# Designing a minibinder for a molybdopterin synthase catalytic subunit

How can a small helical protein grip a surface where large hydrophobic side chains lie beside charged ones? It has to cover the former without burying the latter unpaired. This was the problem posed by a site on the molybdopterin synthase catalytic subunit from a Planctomycetota bacterium.

Target sequence: MASPSSPLRIRHARIHDGPLRGDLVSPAALIAPGHGALTSFLGVVRDHSRGRTVTALHYECYRPMAQKVLAALIDESAARFDRDLSASIVHGLGPMVPGDVALAIHVGSAHRAAALDACRHLIERIKQDLPMWKRERSADGTDAWLAGS

Starting 72-residue minibinder: SEEETEELKLKIRKIIKNELPPEAIKKIMELVRENPVPEELKDLVKFVIEQAKRFGADKEELEIYYRELEAQ

Backbone model:
Amino acid sequence: MASPSSPLRIRHARIHDGPLRGDLVSPAALIAPGHGALTSFLGVVRDHSRGRTVTALHYECYRPMAQKVLAALIDESAARFDRDLSASIVHGLGPMVPGDVALAIHVGSAHRAAALDACRHLIERIKQDLPMWKRERSADGTDAWLAGS
Amino acid sequence: SEEETEELKLKIRKIIKNELPPEAIKKIMELVRENPVPEELKDLVKFVIEQAKRFGADKEELEIYYRELEAQ
Repeated sequence: MASPSSPLRIRHARIHDGPLRGDLVSPAALIAPGHGALTSFLGVVRDHSRGRTVTALHYECYRPMAQKVLAALIDESAARFDRDLSASIVHGLGPMVPGDVALAIHVGSAHRAAALDACRHLIERIKQDLPMWKRERSADGTDAWLAGS
Repeated sequence: SEEETEELKLKIRKIIKNELPPEAIKKIMELVRENPVPEELKDLVKFVIEQAKRFGADKEELEIYYRELEAQ
């Protein structure tokens, strides 16, 4: 009998300049024979916020701190849900427009419950703890900025 | 101590999460007057000062904060 393969453990956390496109919005890099479940969440810039039409958005953060927070959340999720979890989190930075993808979370696990639970946990923890500022431009040309992402 | 540094870092992170840069820097400077800032966190605080300038905080107030940070 062949030795069991080592589980894939991708732990990728990155702040990316600009909107997320192409491979960044695809979970394909996390496909592995030892992981029977793979799930994704895409955070998309909306064209409305707080009763206003949004035409542009700008994300800003201190990259070293934000990157450490994302990496720590992945480690926390692995410890909580599946030690062999794979996860990739990328958050966009700078100017964006409605329809752009600002956040991509991909999670791979041996089982669907762990993958889904970890993905939900990451979404909630990023909203709670990622130190990110957001500035929204409205259709009337005014800016409104928001604490929290 | 390392524990005090980590506590300070977590407090600053929470301020940044909950406040826009002009209010964030005010709270951060109140905090660092009581807890000297390790060199590794000075770049973070300077970054918040710069963002507060971009968000329209008073330039003279920000210059005072910058001088206080450098004087530590």

Every structure here was computed, and so was every verdict on binding; nothing was measured.

The target offered Trp133 and Trp145 on strands, Tyr62 and Pro131 in loops, and Met65 and Val69 on a helix, with charges at Glu60, Lys68 and Asp129. From the binder's first helix, Arg13 lay against Met65, Val69 and Pro131, while Ile16 and Lys17 combined packing with backbone hydrogen bonds. The binder's Leu20, in a loop, and Pro21, in the second helix, met Trp145 and Trp133 respectively. Its third helix contributed Leu44, Phe47, Val48, Gln51 and Phe55.

Each candidate was made from the working design, the best so far, and compared with it.

## 1. Phe55 to His

Changing the binder's Phe55 to His left predicted affinity about the same. Both rings packed against the target's Trp145, suggesting that this third-helix position tolerated some polarity. The starting sequence remained the working design.

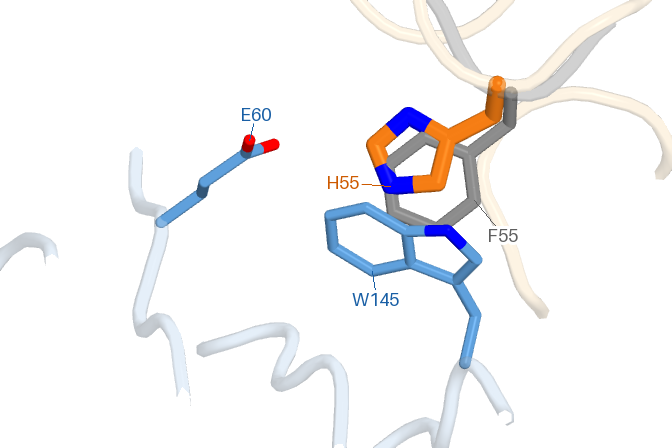
Phe55 to His beside the target's Glu60 and Trp145, with the old side chain gray, the new one orange and target residues blue. Each close-up shows one of several predicted models, with close polar atoms joined by dashes; only those that persist from model to model count as bonds in the text.

## 2. Pro21 to Ser

With Ser in place of the binder's Pro21, predicted affinity was far lower. Proline had rested on the target's Trp133, whereas the candidate could not be placed reliably. Serine may have lacked both the nonpolar surface and the backbone rigidity of the ring.

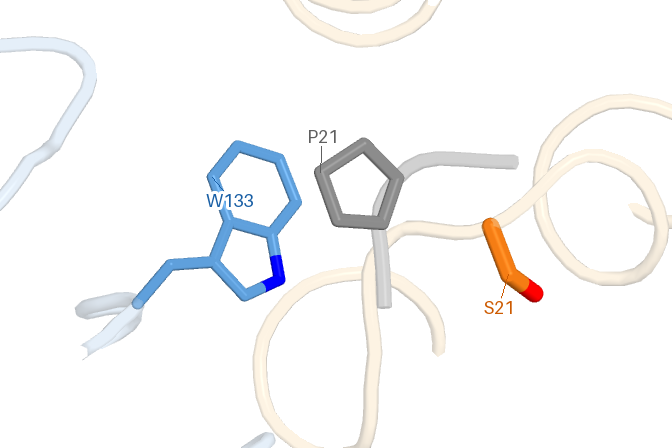
Pro21 to Ser, laid onto the earlier pose, with the target's Trp133.

## 3. Arg13 to Lys

Replacing the binder's Arg13 with Lys lowered predicted affinity. Lysine kept the positive charge and the packing on the target's Met65 and Pro131, but no longer reached Val69. A new contact between the binder's Lys17 and the target's Asp129 apparently did not compensate.

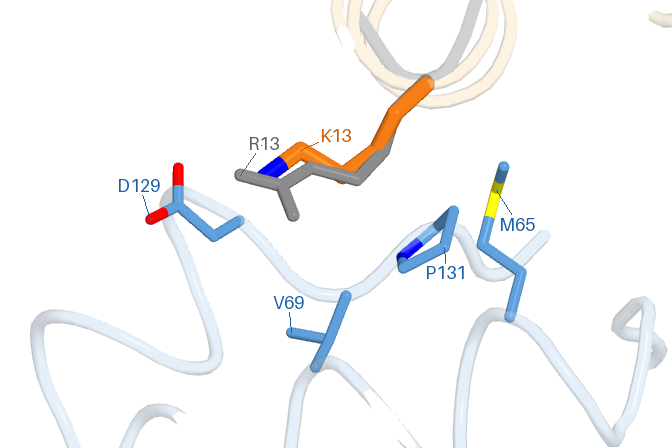
Arg13 to Lys among the target's Met65, Val69, Asp129 and Pro131.

## 4. Arg13 to Tyr

The binder's Arg13 next became Tyr, and predicted affinity was again lower. The ring covered the target's Met65 and Val69 but missed Pro131, while the binder's Lys17 again touched Asp129. Arginine's long, flexible chain seemed better able to span this patch.

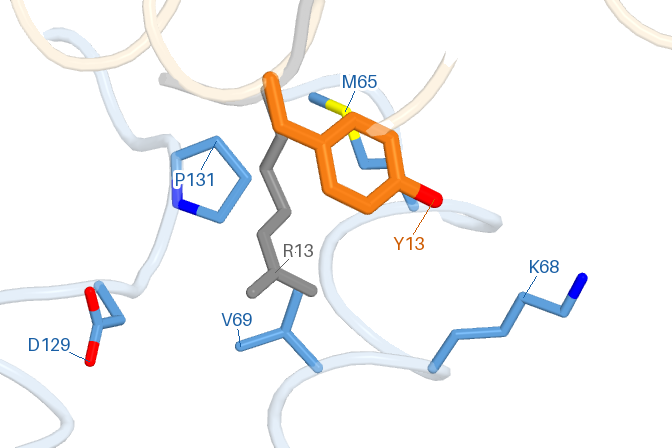
Arg13 to Tyr near the target's Met65, Lys68, Val69, Asp129 and Pro131.

## 5. Arg13 to Leu

Leu at the binder's Arg13 gave far lower predicted affinity. It packed on the target's Met65 and Pro131 but lost Val69. Elsewhere, the binder's Leu44 left Met65, and its Lys9 moved away from the like-charged Lys68 of the target. Hydrophobicity evidently could not replace reach and charge, so Arg13 stayed.

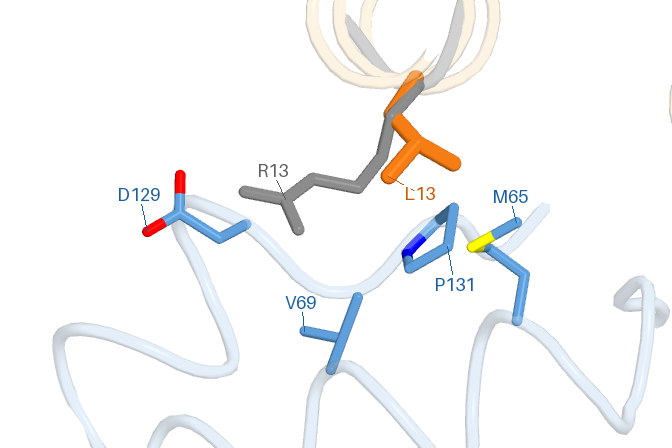
Arg13 to Leu with the target's Met65, Val69, Asp129 and Pro131.

## 6. Arg13 to Tyr, Ile16 to Val, Pro21 to Lys

Combining Arg13 to Tyr, Ile16 to Val and Pro21 to Lys in the binder made predicted affinity much lower. No dependable arrangement of the complex emerged. The original residues had covered the target's Met65, Val69, Pro131 and Trp133. Tyr13 had already been unfavorable alone, but the other changes' shares could not be separated.

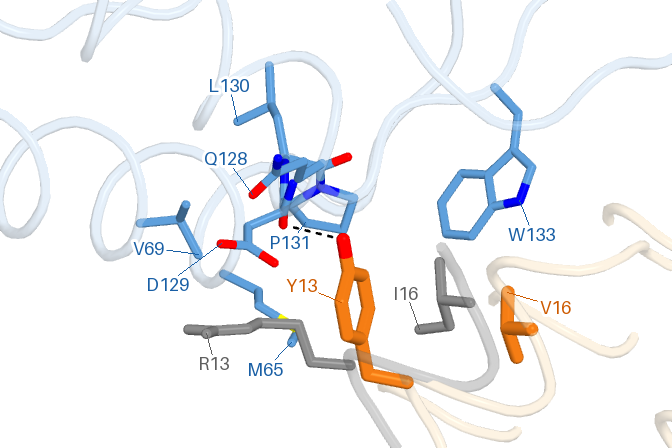
Arg13 to Tyr and Ile16 to Val near the target's Met65, Pro131 and Trp133.

## 7. Ile16 to Val, Phe47 to Val, Phe55 to Met

This candidate changed the binder's Ile16 to Val, Phe47 to Val and Phe55 to Met, and its predicted affinity was far lower. Its position on the target was uncertain. Ile16 and Phe47 had both met the target's Trp133, and Phe55 had met Trp145, so the combination plausibly removed too much packing around the tryptophans.

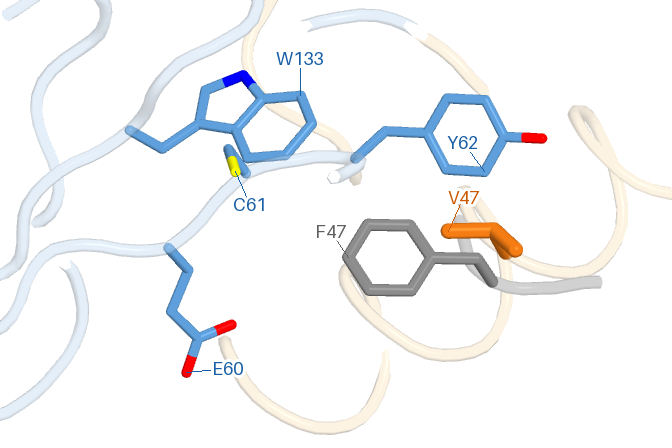
Phe47 to Val beside the target's Glu60, Cys61, Tyr62 and Trp133.

## 8. Pro21 to Asp, Phe47 to Ile, Phe55 to Leu

When the binder's Pro21 became Asp, Phe47 became Ile and Phe55 became Leu, predicted affinity fell steeply. No trustworthy complex was obtained. Rings that had faced the target's tryptophans gave way to a carboxylate and branched chains, any of which might have fitted poorly.

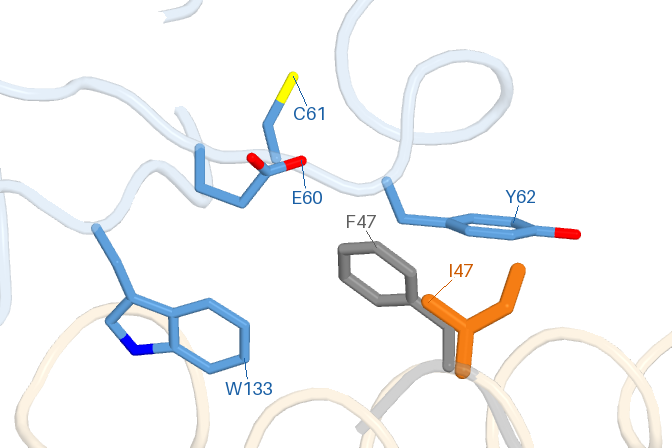
Phe47 to Ile, laid onto the earlier pose, with the target's Glu60, Cys61, Tyr62 and Trp133.

## 9. Arg13 to Leu, Pro21 to Asn, Leu44 to Ile

Changing the binder's Arg13 to Leu, Pro21 to Asn and Leu44 to Ile produced much lower predicted affinity. The binding mode was unresolved. Leu44 had packed on the target's Tyr62 and Met65, but since Leu13 alone had been very costly, little could be learned about the other changes.

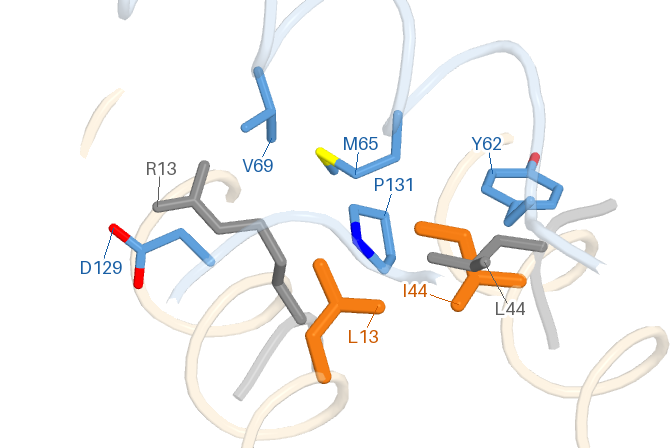
Arg13 to Leu and Leu44 to Ile near the target's Tyr62, Met65, Val69 and Pro131.

## 10. Phe55 to Gln

With Gln replacing the binder's Phe55, predicted affinity was higher. Glutamine still packed on the target's Trp145, while the binder's Lys17 gained contact with Asp129 and its Phe47 with Glu60. A slimmer, polar side chain may have let the binder settle more closely. This candidate became the working design.

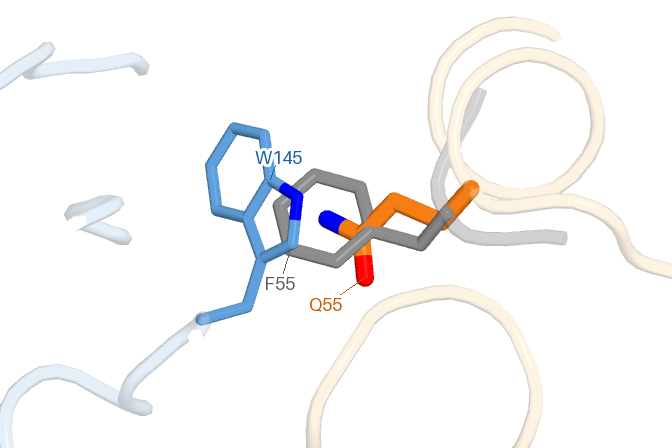
Phe55 to Gln against the target's Trp145.

## 11. Lys9 to Tyr, Arg13 to Lys, Asn18 to Asp

The binder's first helix received Lys9 to Tyr, Arg13 to Lys and Asn18 to Asp, and predicted affinity was higher. Lys9 had sat near the target's Lys68, a potentially repulsive pairing; Tyr9 instead packed on Lys68 and Met65. Lys13 kept Met65, gave up Val69 and Pro131, and formed a salt bridge with the target's Asp129. Asp18, like Asn18, only grazed the target's Ala147. The binder's Glu6 also gained a salt bridge to Lys68, and its Ile16 reached Met65.

Better charge pairing was a plausible explanation, though no single change could be credited. Lys13 alone had lowered predicted affinity in the starting design, so its value may have depended on context. All three changes entered the working design.

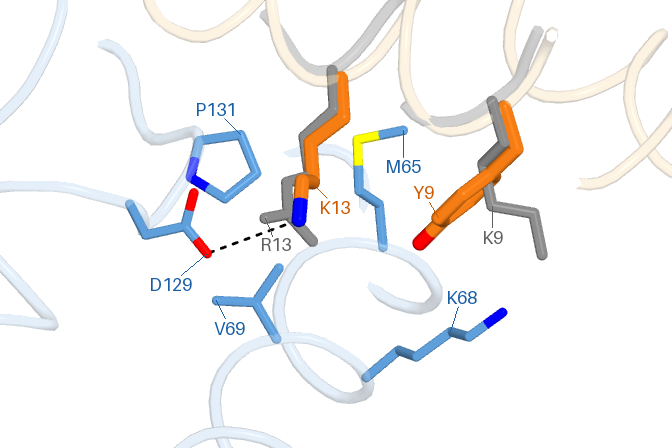
Arg13 to Lys and Lys9 to Tyr with the target's Met65, Lys68, Val69, Asp129 and Pro131.

## 12. Lys17 to Trp, Leu20 to Tyr, Phe47 to Ile

After the binder's Lys17 became Trp, Leu20 became Tyr and Phe47 became Ile, predicted affinity was far lower. The binder docked differently. Position 17 abandoned its hydrogen bond to the backbone of the target's Lys127 and lay against Arg63 and Leu93. Position 20 moved from the target's Trp145, Leu146 and Ala147 to Tyr62 and Met65, while Ile47 kept Trp133 but shifted toward Leu146 and Ala147. Together, the new shapes apparently did not fit the original arrangement.

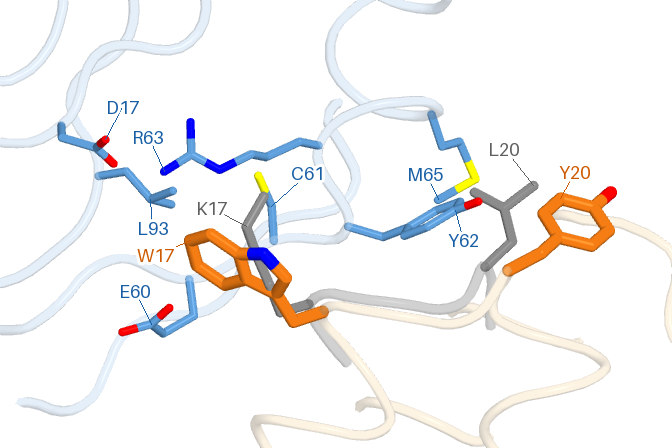
Lys17 to Trp and Leu20 to Tyr, with the old binder laid onto the new pose, near the target's Tyr62, Arg63, Met65 and Leu93.

## 13. Gln55 to Tyr

Changing the binder's Gln55 to Tyr sharply lowered predicted affinity. In an altered pose, tyrosine met the target's Met65 instead of Trp145. Phe and His had both been accommodated earlier, so aromaticity alone was no explanation, and the contacts left the cause unclear.

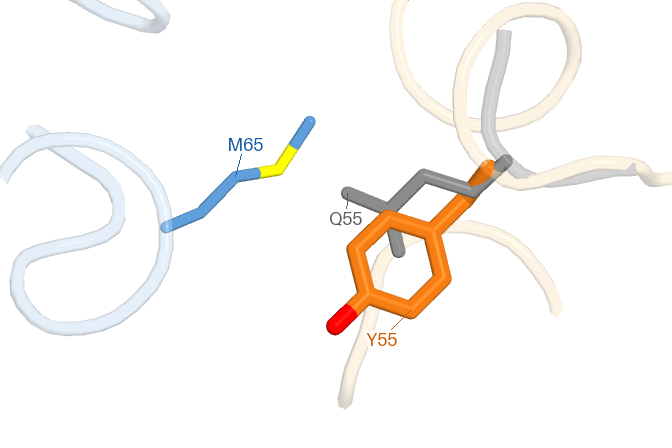
Gln55 to Tyr, with the old binder laid onto the new pose, beside the target's Met65.

## 14. Phe47 to Met

Met in place of the binder's Phe47 left predicted affinity far lower. Phenylalanine had spanned the target's Glu60, Cys61, Tyr62 and Trp133, but the candidate found no convincing placement. This isolated change suggested that a flexible hydrophobic chain could not substitute for a broad, flat ring.

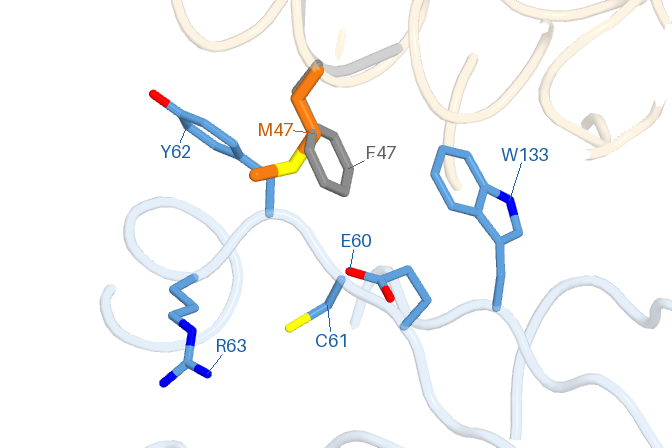
Phe47 to Met, laid onto the earlier pose, near the target's Glu60, Cys61, Tyr62 and Trp133.

## 15. Pro21 to Leu, Phe47 to Leu, Arg54 to Phe

The binder's Pro21 and Phe47 both became Leu and its Arg54 became Phe, with much lower predicted affinity as the result. The modelled docking was unreliable. Arg54 had only brushed the target's Glu60, so losing the rings against Trp133 was the likelier, though unproven, cause.

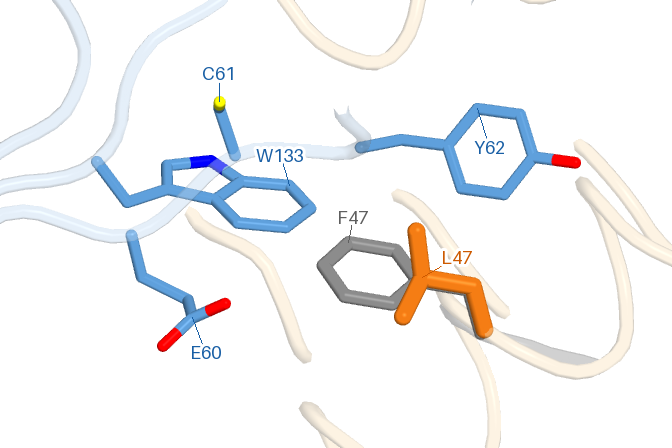
Phe47 to Leu, laid onto the earlier pose, with the target's Glu60, Cys61, Tyr62 and Trp133.

## 16. Ile12 to Gln

Once Gln replaced the binder's Ile12, predicted affinity was far lower. No well-defined complex formed in the model. Ile12 had made only glancing contact with the target's Met65, so the interface did not explain the loss. It may instead have supported the binder's own hydrophobic packing.

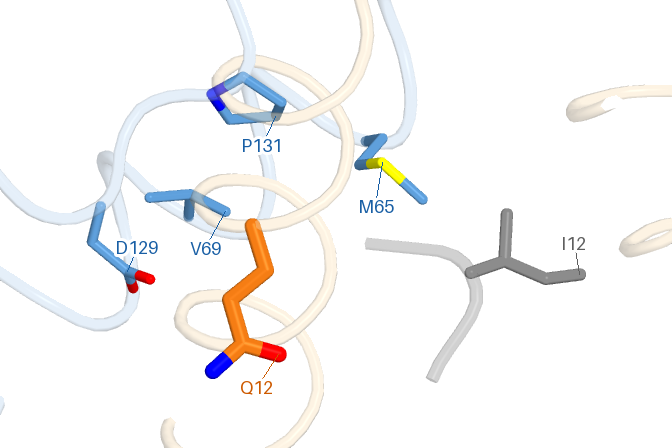
Ile12 to Gln, laid onto the earlier pose, near the target's Met65, Val69, Asp129 and Pro131.

## 17. Glu6 to Asp, Phe47 to Gln, Gln55 to Glu

Changing the binder's Glu6 to Asp, Phe47 to Gln and Gln55 to Glu greatly lowered predicted affinity. The candidate's placement was doubtful. The changes shortened the salt-bridge partner of the target's Lys68, removed the ring beside Tyr62 and Trp133, and charged the residue that had faced Trp145. Each could have contributed.

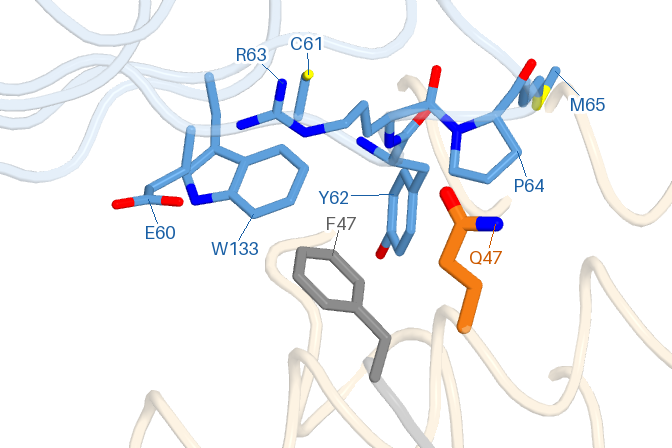
Phe47 to Gln near the target's Glu60, Cys61, Tyr62 and Trp133.

## 18. Pro21 to Val

With Val at the binder's Pro21, predicted affinity was lower. Valine still packed on the target's Trp133. The binder's Gln51 gained a hydrogen bond to the target's Glu60, while its Phe47 lost contact there. Unlike serine earlier, valine preserved a bound arrangement, suggesting that nonpolar contact supplied part of proline's value. The change was not kept.

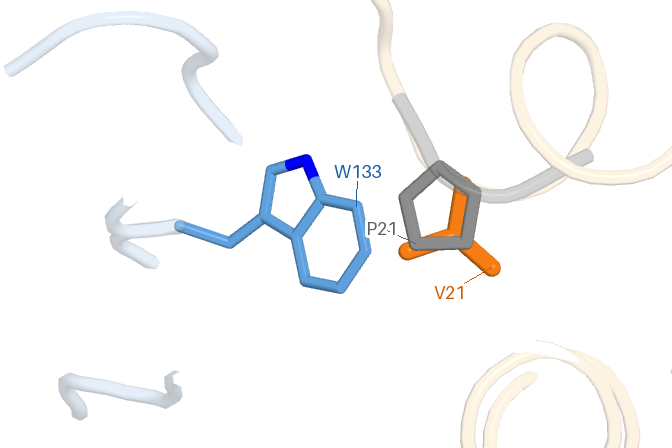
Pro21 to Val against the target's Trp133.

## What the target wants

Candidate 11 was the best overall, carrying Lys9 to Tyr, Arg13 to Lys, Asn18 to Asp and Phe55 to Gln. Its interface was modelled with confidence, and its predicted affinity was far higher than the starting design's.

Final sequence: SEEETEELYLKIKKIIKDELPPEAIKKIMELVRENPVPEELKDLVKFVIEQAKRQGADKEELEIYYRELEAQ

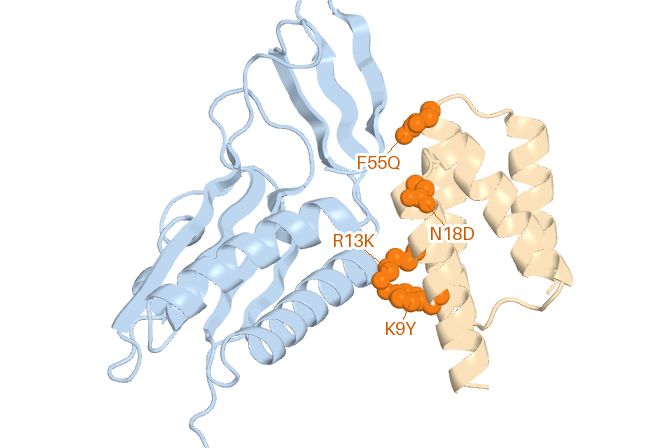
The final complex, with the target pale blue, the binder pale orange and side chains that differ from the start as orange spheres.

The predictions favored close nonpolar packing around the target's Trp133, particularly from the binder's Pro21 and aromatic Phe47. The binder's Ile16, Val48 and Gln51 completed that cover, with backbone hydrogen bonds from Ile16 and Glu19. Its Leu20 and Leu44 extended the packing to Trp145 and Tyr62, and Lys17 bonded to the target's backbone, though none of these supporting residues was changed alone.

Around this center, the predictions favored Gln55 against the target's Trp145 and a long, positive side chain at binder position 13. Lys served there, paired with the target's Asp129, in a combination that also set the binder's Glu6 and Tyr9 against Lys68. They disfavored replacing the binder's Pro21 or Phe47, putting Leu or Tyr at position 13 or Tyr at position 55, and exchanging Ile12 for polar Gln, however slight its contact with the target.